# Case Study: A Two-Helix Minibinder on MobA

The target is MobA, a bacterial protein; the sequence shown may be a single domain of it.

Target, MobA: MIVKKVPNPKKSASKAQRIGQLTSYVRSPESESPQEKCLYAGARGFMMDDPKSQTAEMIALSQEAVRSKDTINHYVLSWREGEQPSPEQVEEAVSIFMDELGWKDHQAIYGLHSYTDNIHLHIVINRVHPETLKIVEKNRGFDIELAHKAIARIEHAQG

Starting binder, 91 residues: QNAAAEGGENGDDKEEIKEELEALMAFLTVAYFRLRRMKRRLAKVKEELEEEGENGEEEVEILEEVMEVLKEMAEDVESAYSMARALLAAL

Every structure and every binding outcome described here is computed, not measured, and whether any of these designs binds in reality is unknown.

## The E131 loop and the D50–S53 stretch

The first design changes three binder residues of the starting design: R to H at position 40, Y to N at position 81 and R to V at position 85. For this triple variant, binding to the target probably deteriorates, and by a large margin. R40, on the binder's helix 1, forms a salt bridge with the target's E131; H40 still touches E131, and T132 beside it, but the salt bridge is gone. On helix 2, Y81 lies against the target's M47, M48 and S53, while N81 keeps only M48. R85 pairs with D50 and hydrogen-bonds to S53, whereas V85 merely grazes that area. New salt bridges from the binder's R34 to E64 and R36 to E131 do not make up the difference. A likely reason is that the target's acidic residues lose positively charged partners, though the three edits cannot be separated. The starting design remains the best so far.

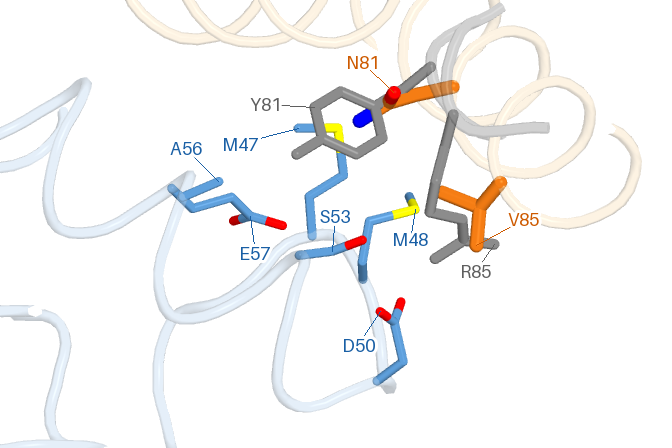
Y81N and R85V beside the target's M47, M48, D50 and S53, with the old side chains in gray, the new ones in orange and the target's residues in blue. Each close-up shows one of several predicted models, with close polar atoms joined by dashes; the description keeps to bonds found in a majority of the models.

## Position 30 by E64, position 78 by the methionines

Introduced into the starting design, V to I at position 30 produces no net change in predicted binding to the target. The residue sits on helix 1, where V30 rests against the target's E64. The longer I30 keeps that contact and adds L61 and L133, two greasy neighbors that suit it. At the same time, the binder's T29 lets go of L61, so part of the gain in contact may simply be a handover from one residue to the next. The edit is not carried forward.

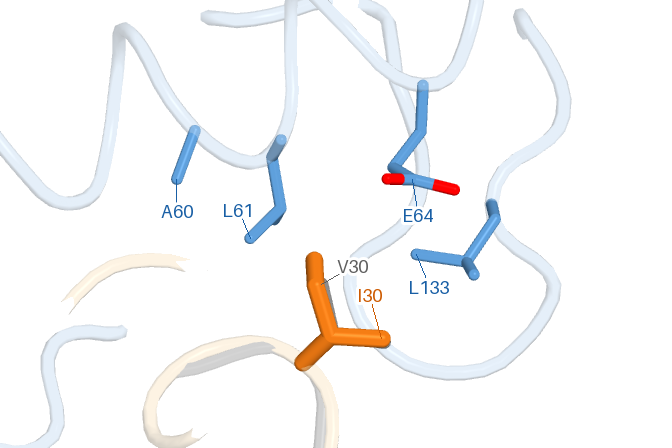
V30I beside the target's A60, L61, E64 and L133.

The next design makes one edit to the starting design, E to K at position 78. The model says it strengthens the interface with the target, a plain improvement. Position 78 is on helix 2, against the target's M47 and M48, and both side chains touch the same two methionines. What differs is the charge, which flips from negative to positive. Elsewhere, the binder's R36 picks up a salt bridge with the target's E131, while R40 loses some of its packing there. The contacts do not settle why the prediction improves, but with only one edit made, the gain belongs to it. K78 is carried forward, and this variant becomes the best design so far.

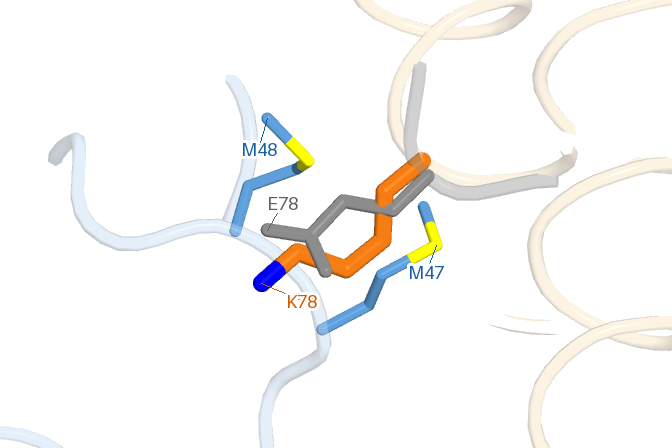
E78K beside the target's M47 and M48.

## Around F46 and P130, and back to position 30

Here three edits are examined together: F to M at position 33, V to F at position 77 and K to I at position 78. Predicted binding to the target is greatly diminished by them. In the best design so far, F33 on helix 1 lies against the target's G45, F46, L61 and P130, K78 covers M47 and M48, and V77 only brushes M47. With all three changed, the model no longer places the binder reliably, so no new contacts can be read. Replacing an aromatic ring with a flexible methionine may cost something beside F46 and P130, but this design cannot say which edit does the damage. None is kept.

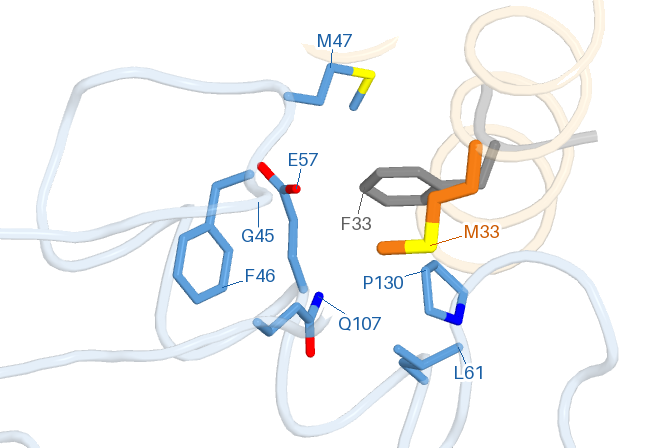
F33M beside the target's G45, F46, L61, Q107 and P130.

The following design brings V30I back, now in the K78 background, along with I to R at position 17 and S to A at position 82. Computed for the trio: tighter binding to the target, again a plain improvement. As before, I30 reaches L61 and L133 as well as E64, and T29 gives up L61. Position 17, on helix 1, has no lasting contact with the target before or after the edit. Position 82, on helix 2, only skims M48 with either side chain. The extra greasy contact of I30 is the visible change, yet the same edit alone made no difference on the starting design. The gain therefore cannot be credited to any one of the three. All three are carried forward together, and this becomes the best design so far.

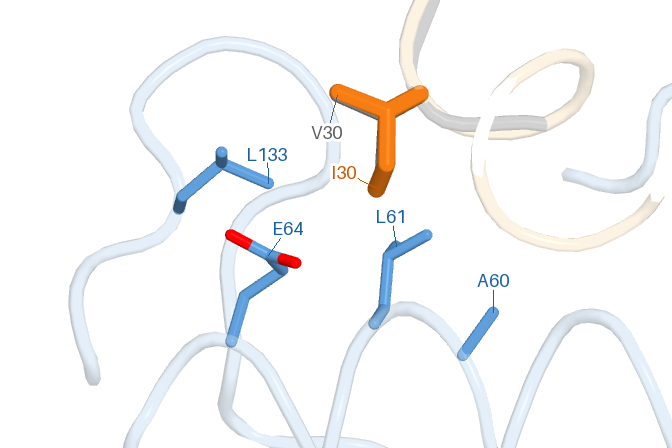
V30I, in its second appearance, beside the target's A60, L61, E64 and L133.

## Away from the contact surface, then helix 2

The next variant changes E to A at position 6, N to S at position 10 and M to L at position 38: no gain, no loss in predicted binding. Position 6 is in the loop before helix 1, and positions 10 and 38 are on that helix. None of them holds a contact with the target, either before or after. That probably explains the flat result, and the edits are left out.

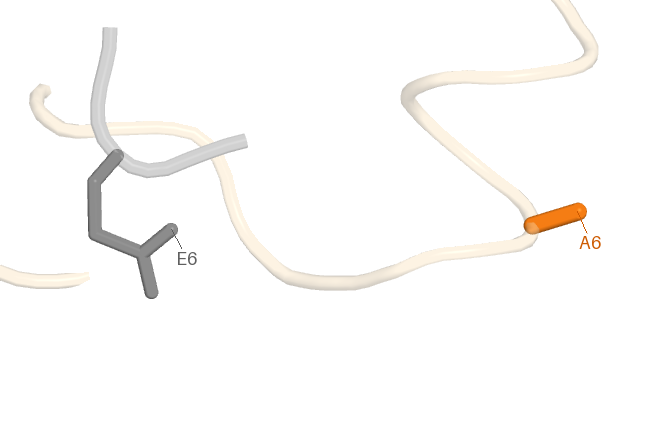
E6A, with the old binder laid onto the new pose and no target residue close enough to be drawn.

Another design changes R to Y at position 36, Y to L at position 81 and R to Y at position 85. For this variant, binding to the target probably deteriorates, and the drop is large. In the best design so far, R36 forms a salt bridge with the target's E131, Y81 covers M47, M48 and S53, and R85 pairs with D50 and hydrogen-bonds to S53. With the edits in place, the predicted complex loses its definition and no replacement contacts can be trusted. Two positive charges that face target acids are gone, which is a plausible cause. Positions 81 and 85 also changed together in the first design, so neither design isolates one from the other. The best design so far stands.

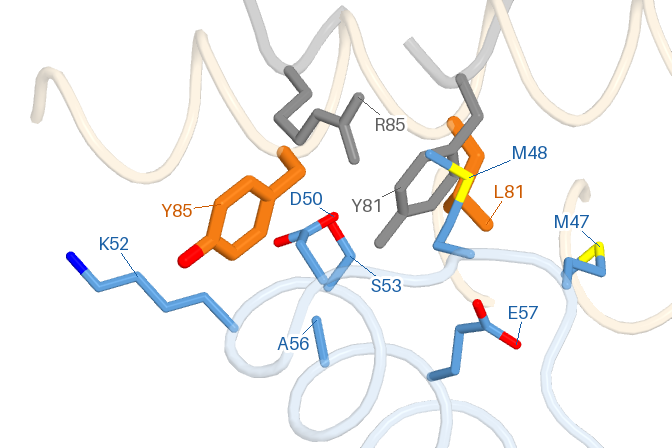
Y81L and R85Y beside the target's M47, M48, D50 and S53.

## Helix 1, from A26 to R40

Introduced into the running best, the set of L to Q at position 28, F to M at position 33 and A to I at position 82 produces no net change in predicted binding to the target. The binding pose, however, is a different one. Previously F33 lay against F46 and P130, L28 grazed M47 and A82 grazed M48; in the new pose, none of the three edited residues keeps a steady contact. The similar outcome therefore does not show that methionine can do phenylalanine's work beside F46. These contacts do not explain how the new pose holds its rank. The edits are not adopted.

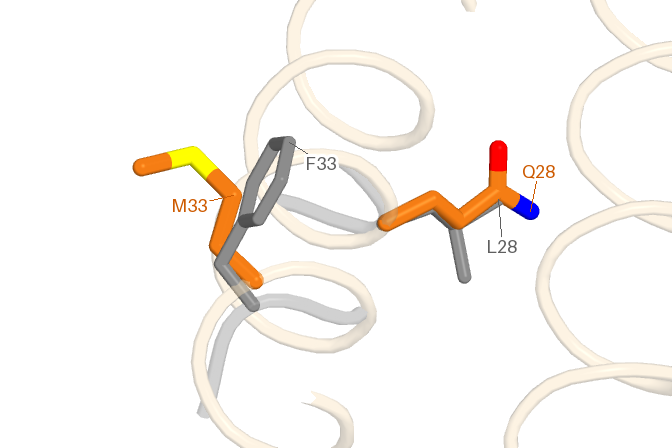
F33M and L28Q, with the old binder laid onto the new pose and no target residue close enough to be drawn.

Next come I to L at position 30, R to H at position 36 and R to K at position 40. The model says this combination weakens the interface with the target, a plain loss. L30 still touches E64 but gives up L61 and L133. H36 merely grazes E131, where R36 had a salt bridge. K40 holds its salt bridge with E131 but loses the one R40 also makes with D105. Weaker charge pairing with the target's acids is a reasonable suspect, though the change at position 30 may contribute too. The best design so far is unchanged.

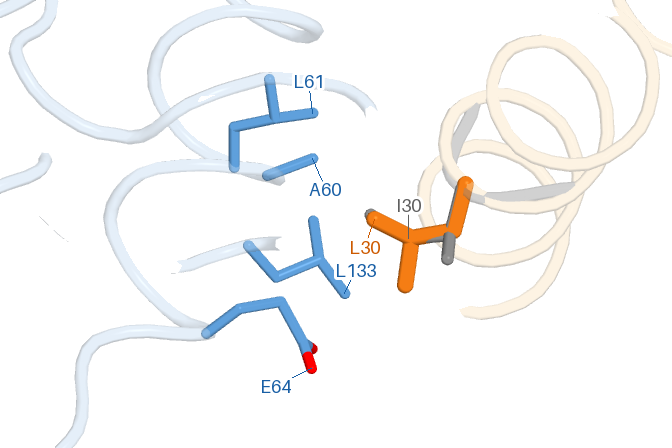
I30L beside the target's A60, L61, E64 and L133.

Here A to E at position 26 is examined. Predicted binding to the target is strongly diminished by it. A26 is a small residue on helix 1 that just grazes the target's A60. With glutamate there, the model can no longer settle the binder on the target, so its new contacts are unknown. Since this is a single edit, the loss is its own; the likely cause is a larger, charged side chain where only a small one had been. A26 stays.

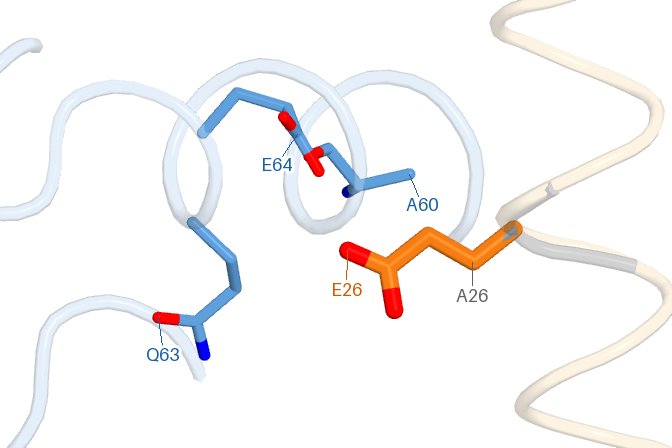
A26E, laid onto the earlier design's pose, beside the target's A60, Q63 and E64.

The next design changes R to Q at position 36, R to L at position 37 and R to K at position 40. Computed for this set: weaker binding to the target, a plain loss. Q36 has no steady contact in place of the salt bridge R36 makes with E131. L37 still rests against E131, but without a charge to offer it. K40 again keeps E131 and loses D105. Taking two positive charges away from an acidic site probably hurts, though the share of each edit is unresolved. The three arginines remain in the best design so far.

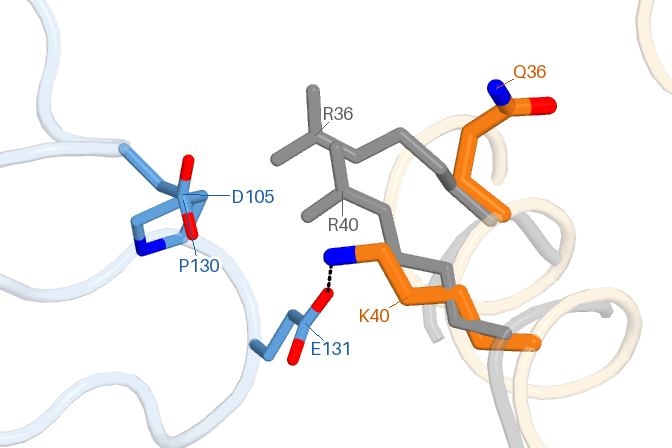
R40K and R36Q beside the target's D105, P130 and E131.

## Positions 63, 47 and 7, with F33 between them

The variant with L to A at position 63 shows no gain and no loss in predicted binding. This residue is on helix 2, and neither side chain has a lasting contact with the target. A change so far from the interface would be expected to matter little. It is not carried forward.

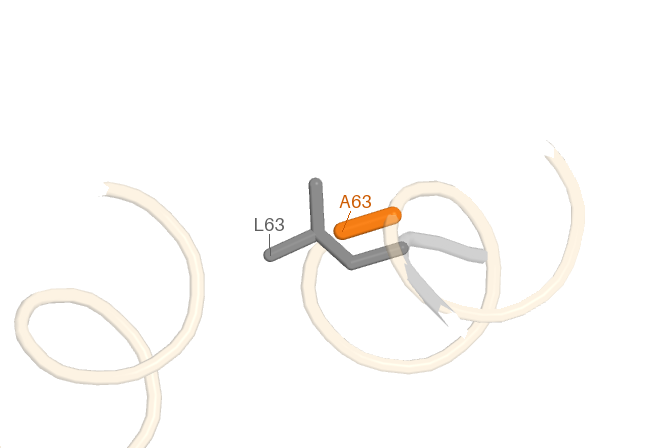
L63A, with no target residue close enough to be drawn.

For the variant with E to R at position 47, binding to the target probably persists unchanged. The position is on helix 1, away from the target. Even a full reversal of charge makes no visible difference here, presumably because no target residue is near enough to respond. The best design so far keeps E47.

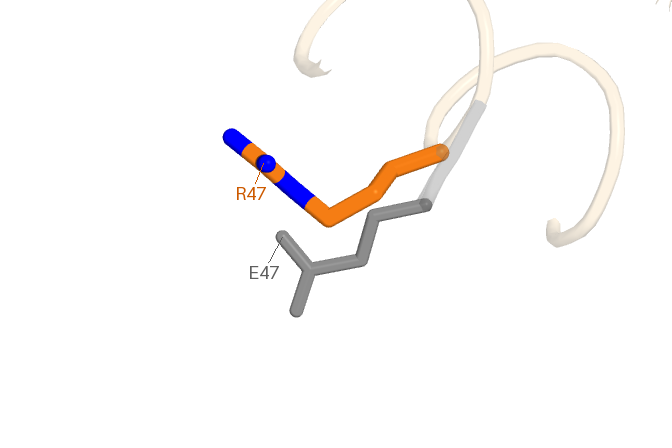
E47R, with no target residue close enough to be drawn.

Introduced into the running best, F to Y at position 33 produces a loss in predicted binding to the target, a plain one. F33 lies against F46 and P130. Y33 keeps P130 and gains hydrogen bonds, one to the backbone of G45 and one to Q107, but its contact with F46 disappears. The binder's R37 also gains a hydrogen bond to the backbone of E131. More hydrogen bonds thus accompany a worse prediction, which suggests that the greasy contact with F46 is worth more here than the added polar ones. F33 is retained.

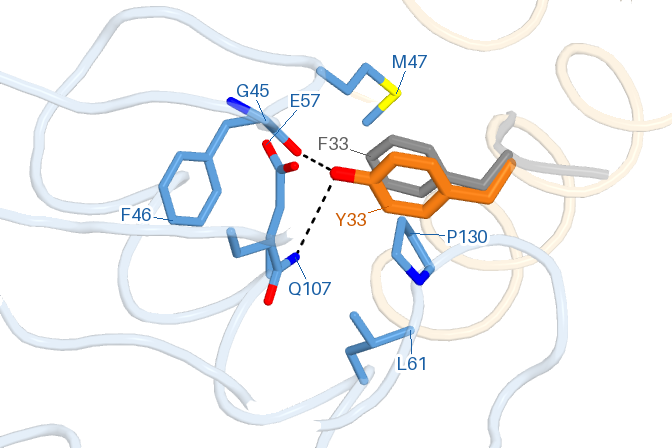
F33Y beside the target's G45, F46, Q107 and P130.

One more design changes G to E at position 7. The model says this leaves the interface with the target intact. Position 7 is in the loop before helix 1 and has no steady contact with the target as glycine or as glutamate, so the added charge probably has nothing to act on. The edit is not adopted.

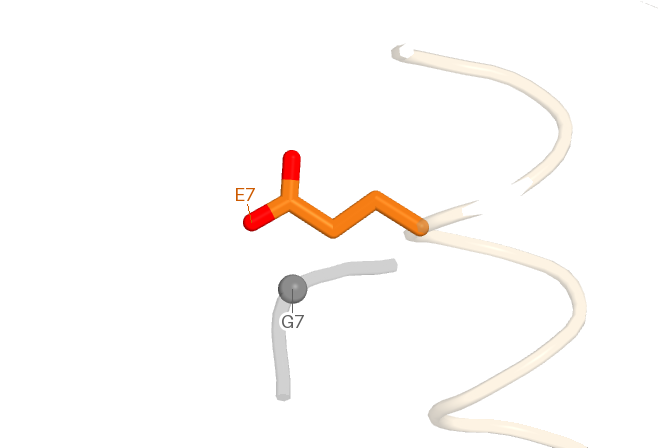
G7E, with the old binder laid onto the new pose and no target residue close enough to be drawn.

## The best design

The overall best design carries four changes from the start: I17R, V30I, E78K and S82A. It is predicted to bind far better than the starting design, and its interface is modelled with confidence.

Best design: QNAAAEGGENGDDKEERKEELEALMAFLTIAYFRLRRMKRRLAKVKEELEEEGENGEEEVEILEEVMEVLKEMAEDVKSAYAMARALLAAL

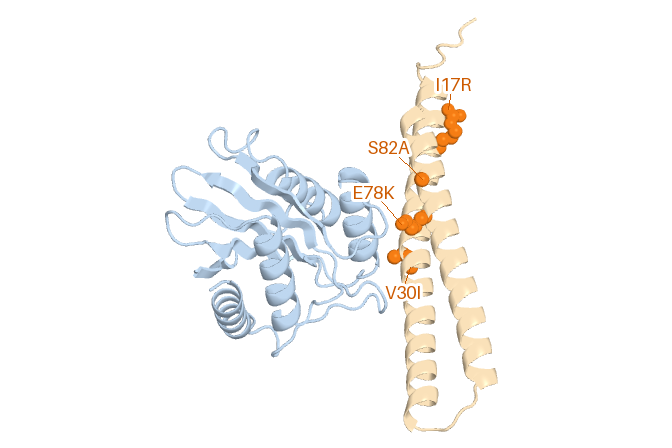
The whole final complex, with the target in pale blue, the binder in pale orange and the side chains that differ from the start as orange spheres.

## What this target wants from a binder

The predictions favor positive charge facing the target's acids. R36, R37 and R40 on helix 1 gather at E131, with R40 also reaching D105, and R85 on helix 2 answers D50. Every design that neutralized some of these arginines is predicted to be worse, although always with several edits at once. Lysine at position 40 keeps only part of arginine's pairing, and its own cost was never isolated.

Between these charges, the target offers a greasy surface. Phenylalanine at position 33 suits F46 and P130; tyrosine alone is predicted to be worse there, and methionine never shows a reliable contact. Position 30 wants a greasy, branched side chain: valine and isoleucine rank alike on the starting design, while leucine appears only in a weaker combination. Y81 covers M47, M48 and S53, and both designs that replaced it fell far behind, each time with R85 changed too.

At position 78, beside M47 and M48, lysine is favored over glutamate. At position 26, beside A60, the residue should stay small, and glutamate is best avoided. Positions 6, 7, 10, 38, 47 and 63 touch nothing on the target, and the edits tried there leave the prediction flat; they are poor places to look for affinity, though they may be free to serve other needs.